User: My target is an aldehyde dehydrogenase from Comamonadaceae: MANDIHATAADAVSNDQVIDVLNDLLENSRDGEYGFRACAKEVDSAQLKPVFESRASQCASAASELVALIRQLGGKADDGGTVSGAMHRGWVHVKGTVGANSALSMLEECERGEDAAVARYRKALKENLPPEVRMVVQRQADGAQANHDQIKGLRDQFRSAKG

The starting design is a 90-residue minibinder: SSEVEELLKELSEELKNPKDPKRAIFHVFRAIMFIIASSPSKETRKKMKEAIERNFKKLIEEHGINPSPQQQMDALEAILKDLREILRAQ

Structure prediction before any mutation:
Amino acid sequence: MANDIHATAADAVSNDQVIDVLNDLLENSRDGEYGFRACAKEVDSAQLKPVFESRASQCASAASELVALIRQLGGKADDGGTVSGAMHRGWVHVKGTVGANSALSMLEECERGEDAAVARYRKALKENLPPEVRMVVQRQADGAQANHDQIKGLRDQFRSAKG
Amino acid sequence: SSEVEELLKELSEELKNPKDPKRAIFHVFRAIMFIIASSPSKETRKKMKEAIERNFKKLIEEHGINPSPQQQMDALEAILKDLREILRAQ
């Protein structure tokens, strides 16, 4: 009886650390979704717009998976509250999606953002994660790396076409 | 860091005399999102996001759902000021 209570308490502390890691990745995913949707709105490229929209959707899916894992661990997923709503409401009033930004400049900024996202996944995977959690996080990390490599490839392609 | 402080200064300068205000608004907002994503501290990222929310909420409250480019640029400059203060306090 007492041993079960201590093991439960130890699991709760371990779960708290895991929940903190998952909430950090959740923030990463929600920031990525918003960032790629903003890029999709701005870009005037038939090639890039669906790429950015697809990445935004992948970030949204990753966020949903992380919320589910956090709740399964008995945690509370960090609630963006109205932050995303307030940013969205403000952003819809940035009129004139100006296709004047070079696709290359936008790709360079996206690639830097993807570097940061990959680094946050790499940091999370160094933590002592339960195997089932680690498997999900690893899959999302692999997706983020593939995402980064695609964006980098497109950036390199646009650099060559420009030069 | 020095790189982020330099970026914040460049963004503020871009808002003062933009060739294309709507392009400048999008660029500065996207750069702000990058600055937040690159911050290593969860608490710092939270404060920065709160600064964004506060200033956009004020923008909408003061100017409605259709603020002018100049009003949007003023809100972005207020955000950049808040980000500089948050970084200085570290």

What is the site like?

Advisor: It is mostly helical. The target offers hydrophobic Tyr34, Met87 and Trp91, small Gly35 and Gly113, and acidic Asp24, Glu27, Asp31 and Glu109, faced by the binder's second and third helices. All structures and outcomes here are computed, with no experiment behind them.

User: What does K22E, in helix 2, do in the first round?

Advisor: The modelled interaction gets weaker. Binder Lys22 has no stable contact, yet the variant cannot be placed reliably. An added negative charge may suit this acidic target poorly.

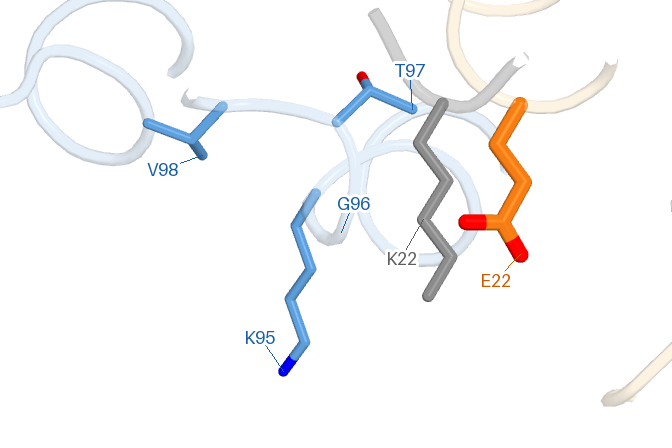
K22E is shown with the old side chain gray, the new one orange, and target Lys95, Gly96, Thr97 and Val98 blue. Here and below, any dashes link polar atoms that lie close in one sampled model; a bond that most other predictions lack is treated as absent in the text.

User: What about K49Y, I65Y and P67L together?

Advisor: They are expected to reduce affinity. Binder Lys49, in helix 3, forms salt bridges with target Glu27 and Asp31, while loop residues Ile65 and Pro67 make little or no contact. No dependable pose emerges afterward. Losing the charge is a plausible cause, though it is not isolated.

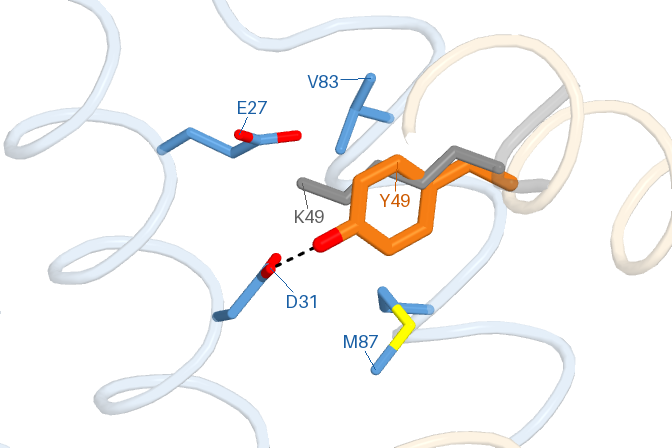
K49Y appears with target Glu27, Asp31, Val83 and Met87.

User: And F26V, F34N and R45E?

Advisor: The modelled interaction weakens, and the pose becomes uncertain. Binder Phe26 and Phe34 originally rest against target Glu42 and Gly113, and Arg45 pairs with target Asp24 and Glu27. Removing the rings or pointing an acid at acids could each hurt.

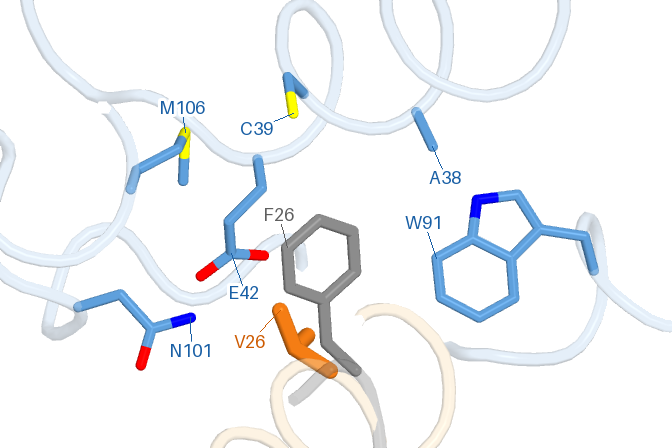
F26V is laid onto the earlier pose beside target Ala38, Glu42 and Trp91.

User: How does M33H fare in helix 2?

Advisor: Predicted affinity is about the same, so methionine stays. Histidine keeps the contact with target Tyr34 and adds Asp31, but binder Phe34 and Arg45 lose their packing against target Gly113 and Arg120, perhaps cancelling the gain.

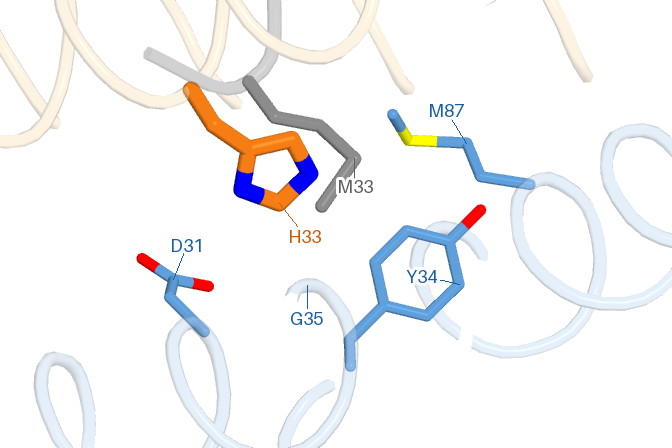
M33H is drawn with target Asp31, Tyr34, Gly35 and Met87.

User: What comes of D20H, K22S and K49S?

Advisor: The modelled interaction gets weaker, with no trustworthy placement. Of these binder residues, only Lys49 has steady target contacts, so suspicion again falls on its lost salt bridges, although the other substitutions may contribute.

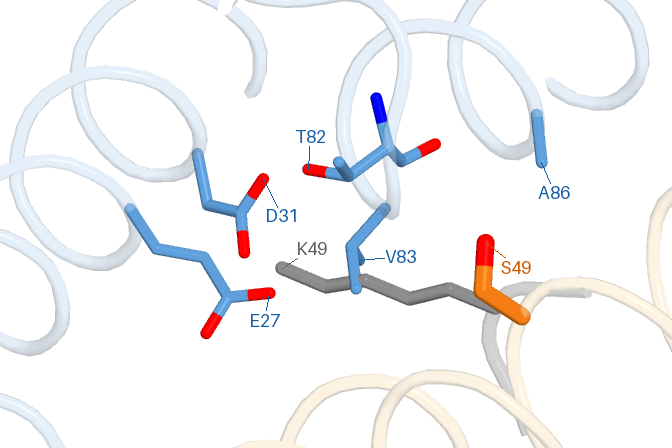
K49S is shown near target Glu27, Asp31 and Val83.

User: What about R30I, S39I and I52R?

Advisor: This set is expected to enhance affinity greatly, and it becomes the working design. In helix 2, position 30 trades a salt bridge with target Glu109 for packing against Cys39 and Glu109, and binder His27 and Ala31 also settle against that glutamate. Loop position 39 still has no lasting contact, and position 52 touches target Met87 either way. A compact hydrophobic residue at 30 may let the helix sit closer, but this round cannot separate the three.

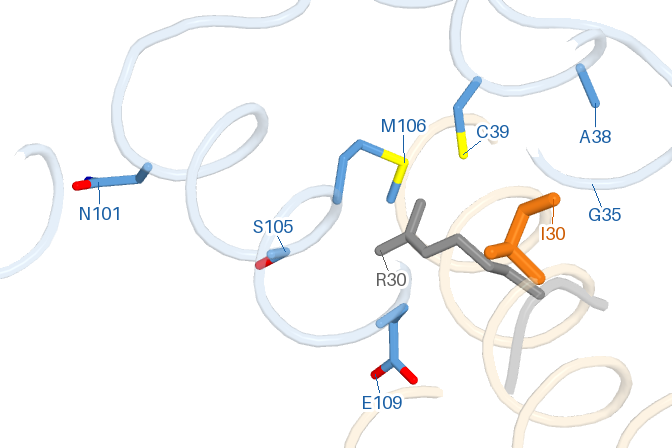
R30I appears among target Gly35, Cys39, Met106 and Glu109.

User: On that design, what do F29Y, A37L and R45E do?

Advisor: The modelled interaction gets much weaker, leaving no reliable pose. Beforehand, binder Phe29 nestles among target Tyr34, Met87 and Trp91, Ala37 makes a backbone hydrogen bond to target Arg120, and Arg45 holds its salt bridges. A buried hydroxyl, crowding or charge repulsion could be responsible.

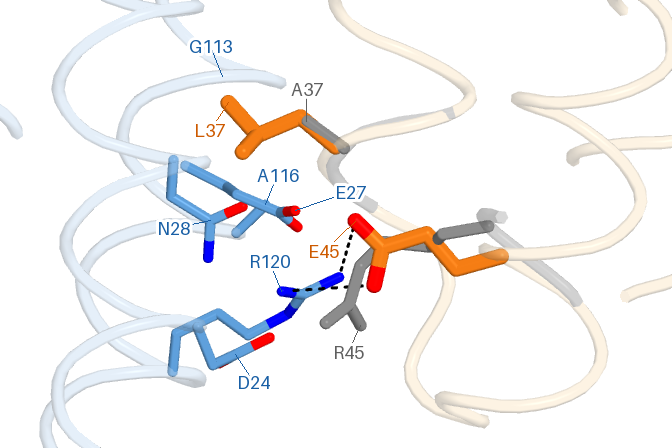
R45E and A37L are drawn with target Asp24, Glu27, Gly113 and Arg120.

User: And R45Q alone, in helix 3?

Advisor: It is expected to reduce affinity sharply. Glutamine hydrogen-bonds to target Arg120, where arginine faced a like charge, but gives up the salt bridges to Asp24 and Glu27. Binder Ile30 and Ala31 also lose packing, while new contacts form elsewhere. Pairing with the two acids seems to outweigh the nearby repulsion.

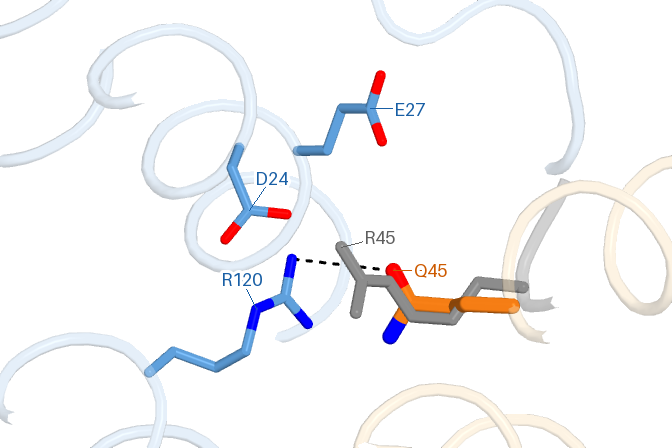
R45Q is shown with target Asp24, Glu27 and Arg120.

User: What happens with R23A, in helix 2?

Advisor: The modelled interaction gets stronger, and Ala23 joins the working design. Arginine only grazes target Thr97 and Ser102, and alanine has no persistent partner, so the contacts do not explain the gain.

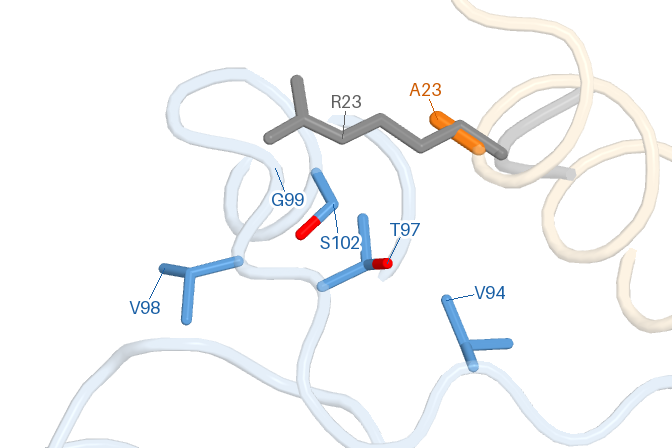
R23A appears beside target Val94, Thr97 and Ser102.

User: How about R45Y?

Advisor: A large reduction in affinity is expected. Tyrosine hydrogen-bonds to target Asp31 and leans on Arg120, while binder Pro40 and Lys42 pick up target Lys123 and Asp24. As with glutamine, new contacts apparently cannot replace the arginine's salt bridges.

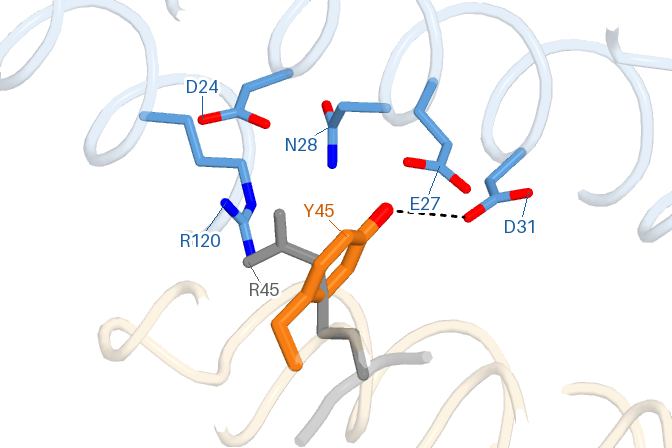
R45Y is drawn with target Asp24, Glu27, Asp31 and Arg120.

User: What if R45Y comes with F26D and I60N?

Advisor: The modelled interaction is far weaker, and the binder has no convincing placement. Binder Phe26 previously lies against target Ala38, Glu42, Trp91 and Met106, an unlikely home for aspartate, while Ile60 just brushes target Ala86 and Gly90. Since R45Y is costly alone, the share of the other two is unclear.

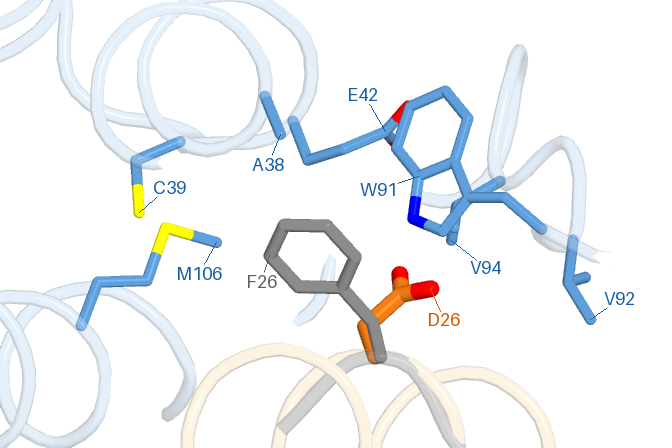
F26D is overlaid on the earlier pose with target Ala38, Glu42, Trp91 and Met106.

User: What does E53Y do in helix 3?

Advisor: It is expected to reduce affinity. A hydrogen bond to target Ser84 gives way to packing against Val83, and the binder shifts. Its Phe29 gains target Val92, but both Phe29 and Arg52 leave target Met87, suggesting that the bulky ring unseats a better fit.

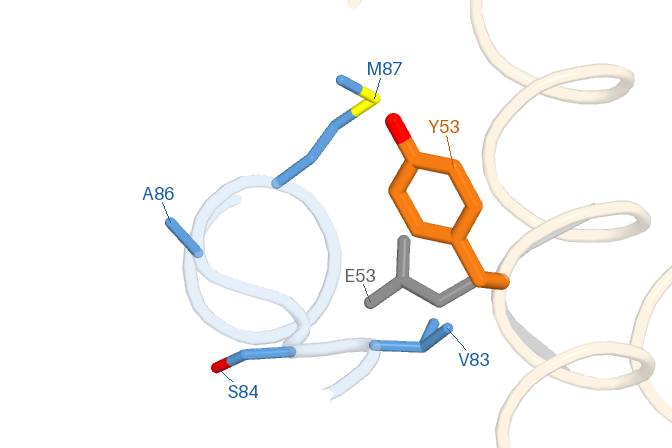
E53Y is shown near target Val83, Ser84 and Met87.

User: And M33H on the current working design?

Advisor: This time the modelled interaction gets stronger, and His33 is kept. Where methionine touches only target Tyr34, histidine also packs against Asp31 and hydrogen-bonds to its backbone. Binder Ile30 gains target Gly35, and Ala37 gains target Asp31. That hydrogen bond is absent in the earlier round, so the substitution's value seems to depend on the surrounding sequence.

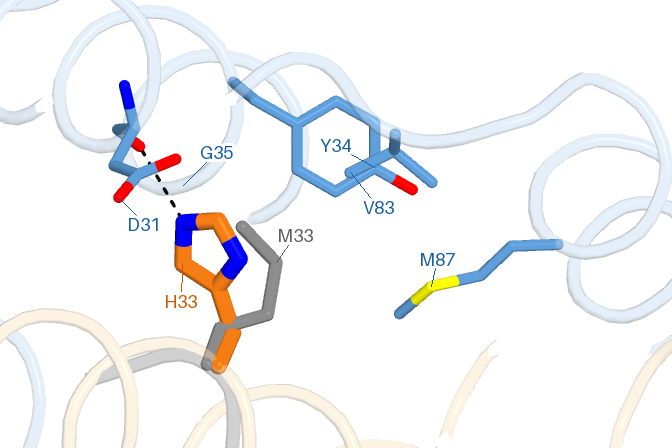
M33H appears with target Asp31, Tyr34 and Gly35.

User: What about F34M, next door?

Advisor: The modelled interaction weakens. Binder Phe34 covers target Gly35, Phe36, Glu109, Cys110 and Gly113. Methionine misses Phe36 and Gly113, and binder Ala37 loses target Asp31. A broad ring probably fills the space over the glycines better.

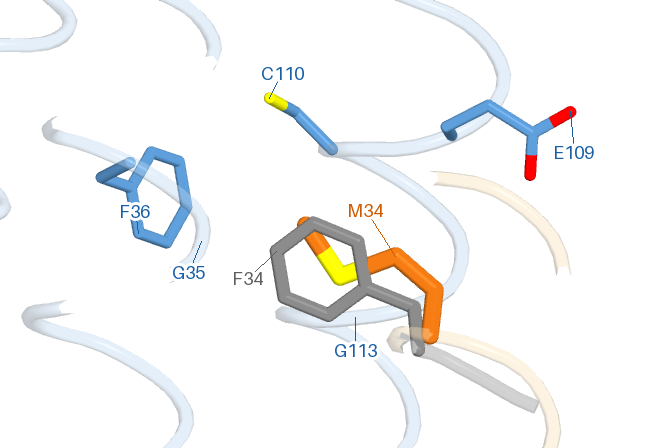
F34M is drawn against target Gly35, Phe36, Cys110 and Gly113.

User: How does A37M do, further along helix 2?

Advisor: Expected affinity is essentially unchanged, and alanine stays. Methionine retains target Asp31 and reaches Gly32 and Gly113, but the backbone hydrogen bond to Arg120 disappears, possibly an even trade.

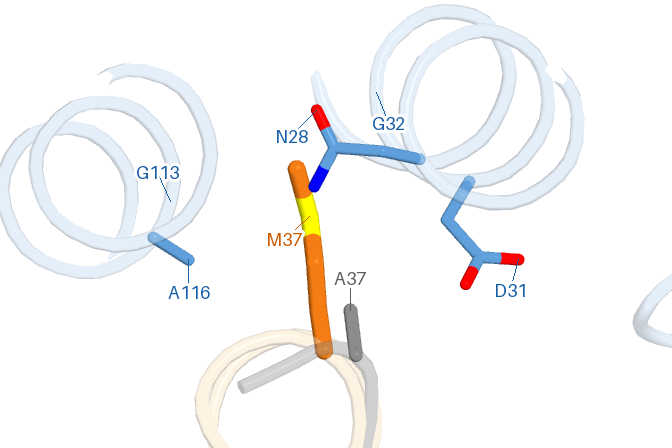
A37M is shown with target Asp31, Gly32 and Gly113.

User: And H33Y?

Advisor: That substitution is expected to reduce affinity. Tyrosine keeps target Tyr34 but loses both the packing and the hydrogen bond with Asp31. Binder Ala37 and Arg52 also let go of target Asp31 and Met87. The larger ring likely cannot match histidine's bonding geometry.

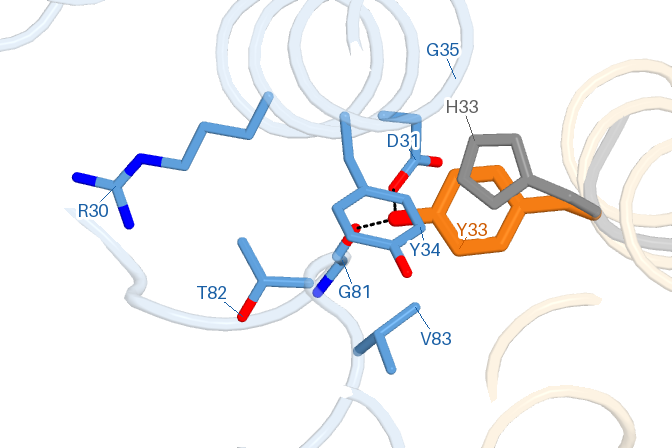
H33Y appears beside target Asp31, Tyr34 and Val83.

User: What does I25L do in helix 2?

Advisor: The modelled interaction holds about level, so isoleucine remains. Leucine keeps target Trp91 but not Val94, and binder Phe34 and Glu53 lose target Phe36 and Ser84. These losses seem to cost little here.

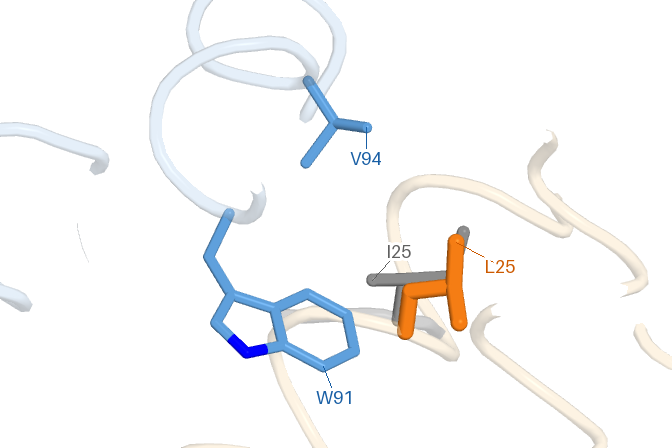
I25L is drawn with target Trp91 and Val94.

User: Which design is best overall?

Advisor: The one carrying R23A, R30I, M33H, S39I and I52R. Its modelled interaction is much stronger than the starting design's, and its interface is confidently predicted.

Its sequence is: SSEVEELLKELSEELKNPKDPKAAIFHVFIAIHFIIASIPSKETRKKMKEARERNFKKLIEEHGINPSPQQQMDALEAILKDLREILRAQ

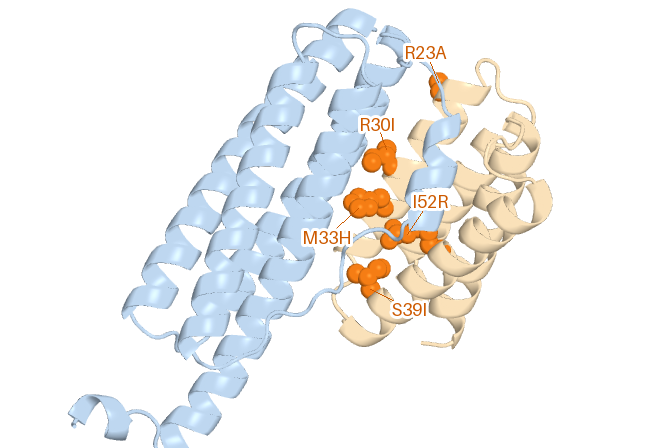
The whole final complex has the target in pale blue and the binder in pale orange, with side chains that differ from the start as orange spheres.

User: So what does this target want from a binder?

Advisor: The predictions favor a closely packed helix 2. Binder Phe34 spreads over target Gly35 and Gly113, and His33 bonds to the backbone of target Asp31. Binder Phe26, Phe29 and compact Ile30 supply hydrophobic packing around target Cys39, Met87 and Trp91, though none is varied alone. Alanine is preferred to arginine at binder position 23, while 25 tolerates leucine and 37 methionine.

On helix 3, they favor positive charge facing target Asp24, Glu27 and Asp31, most clearly from Arg45 and probably from Lys49. They disfavor giving up that charge, losing the ring at binder position 34, placing tyrosine at 33 or 53, and putting glutamate at 22.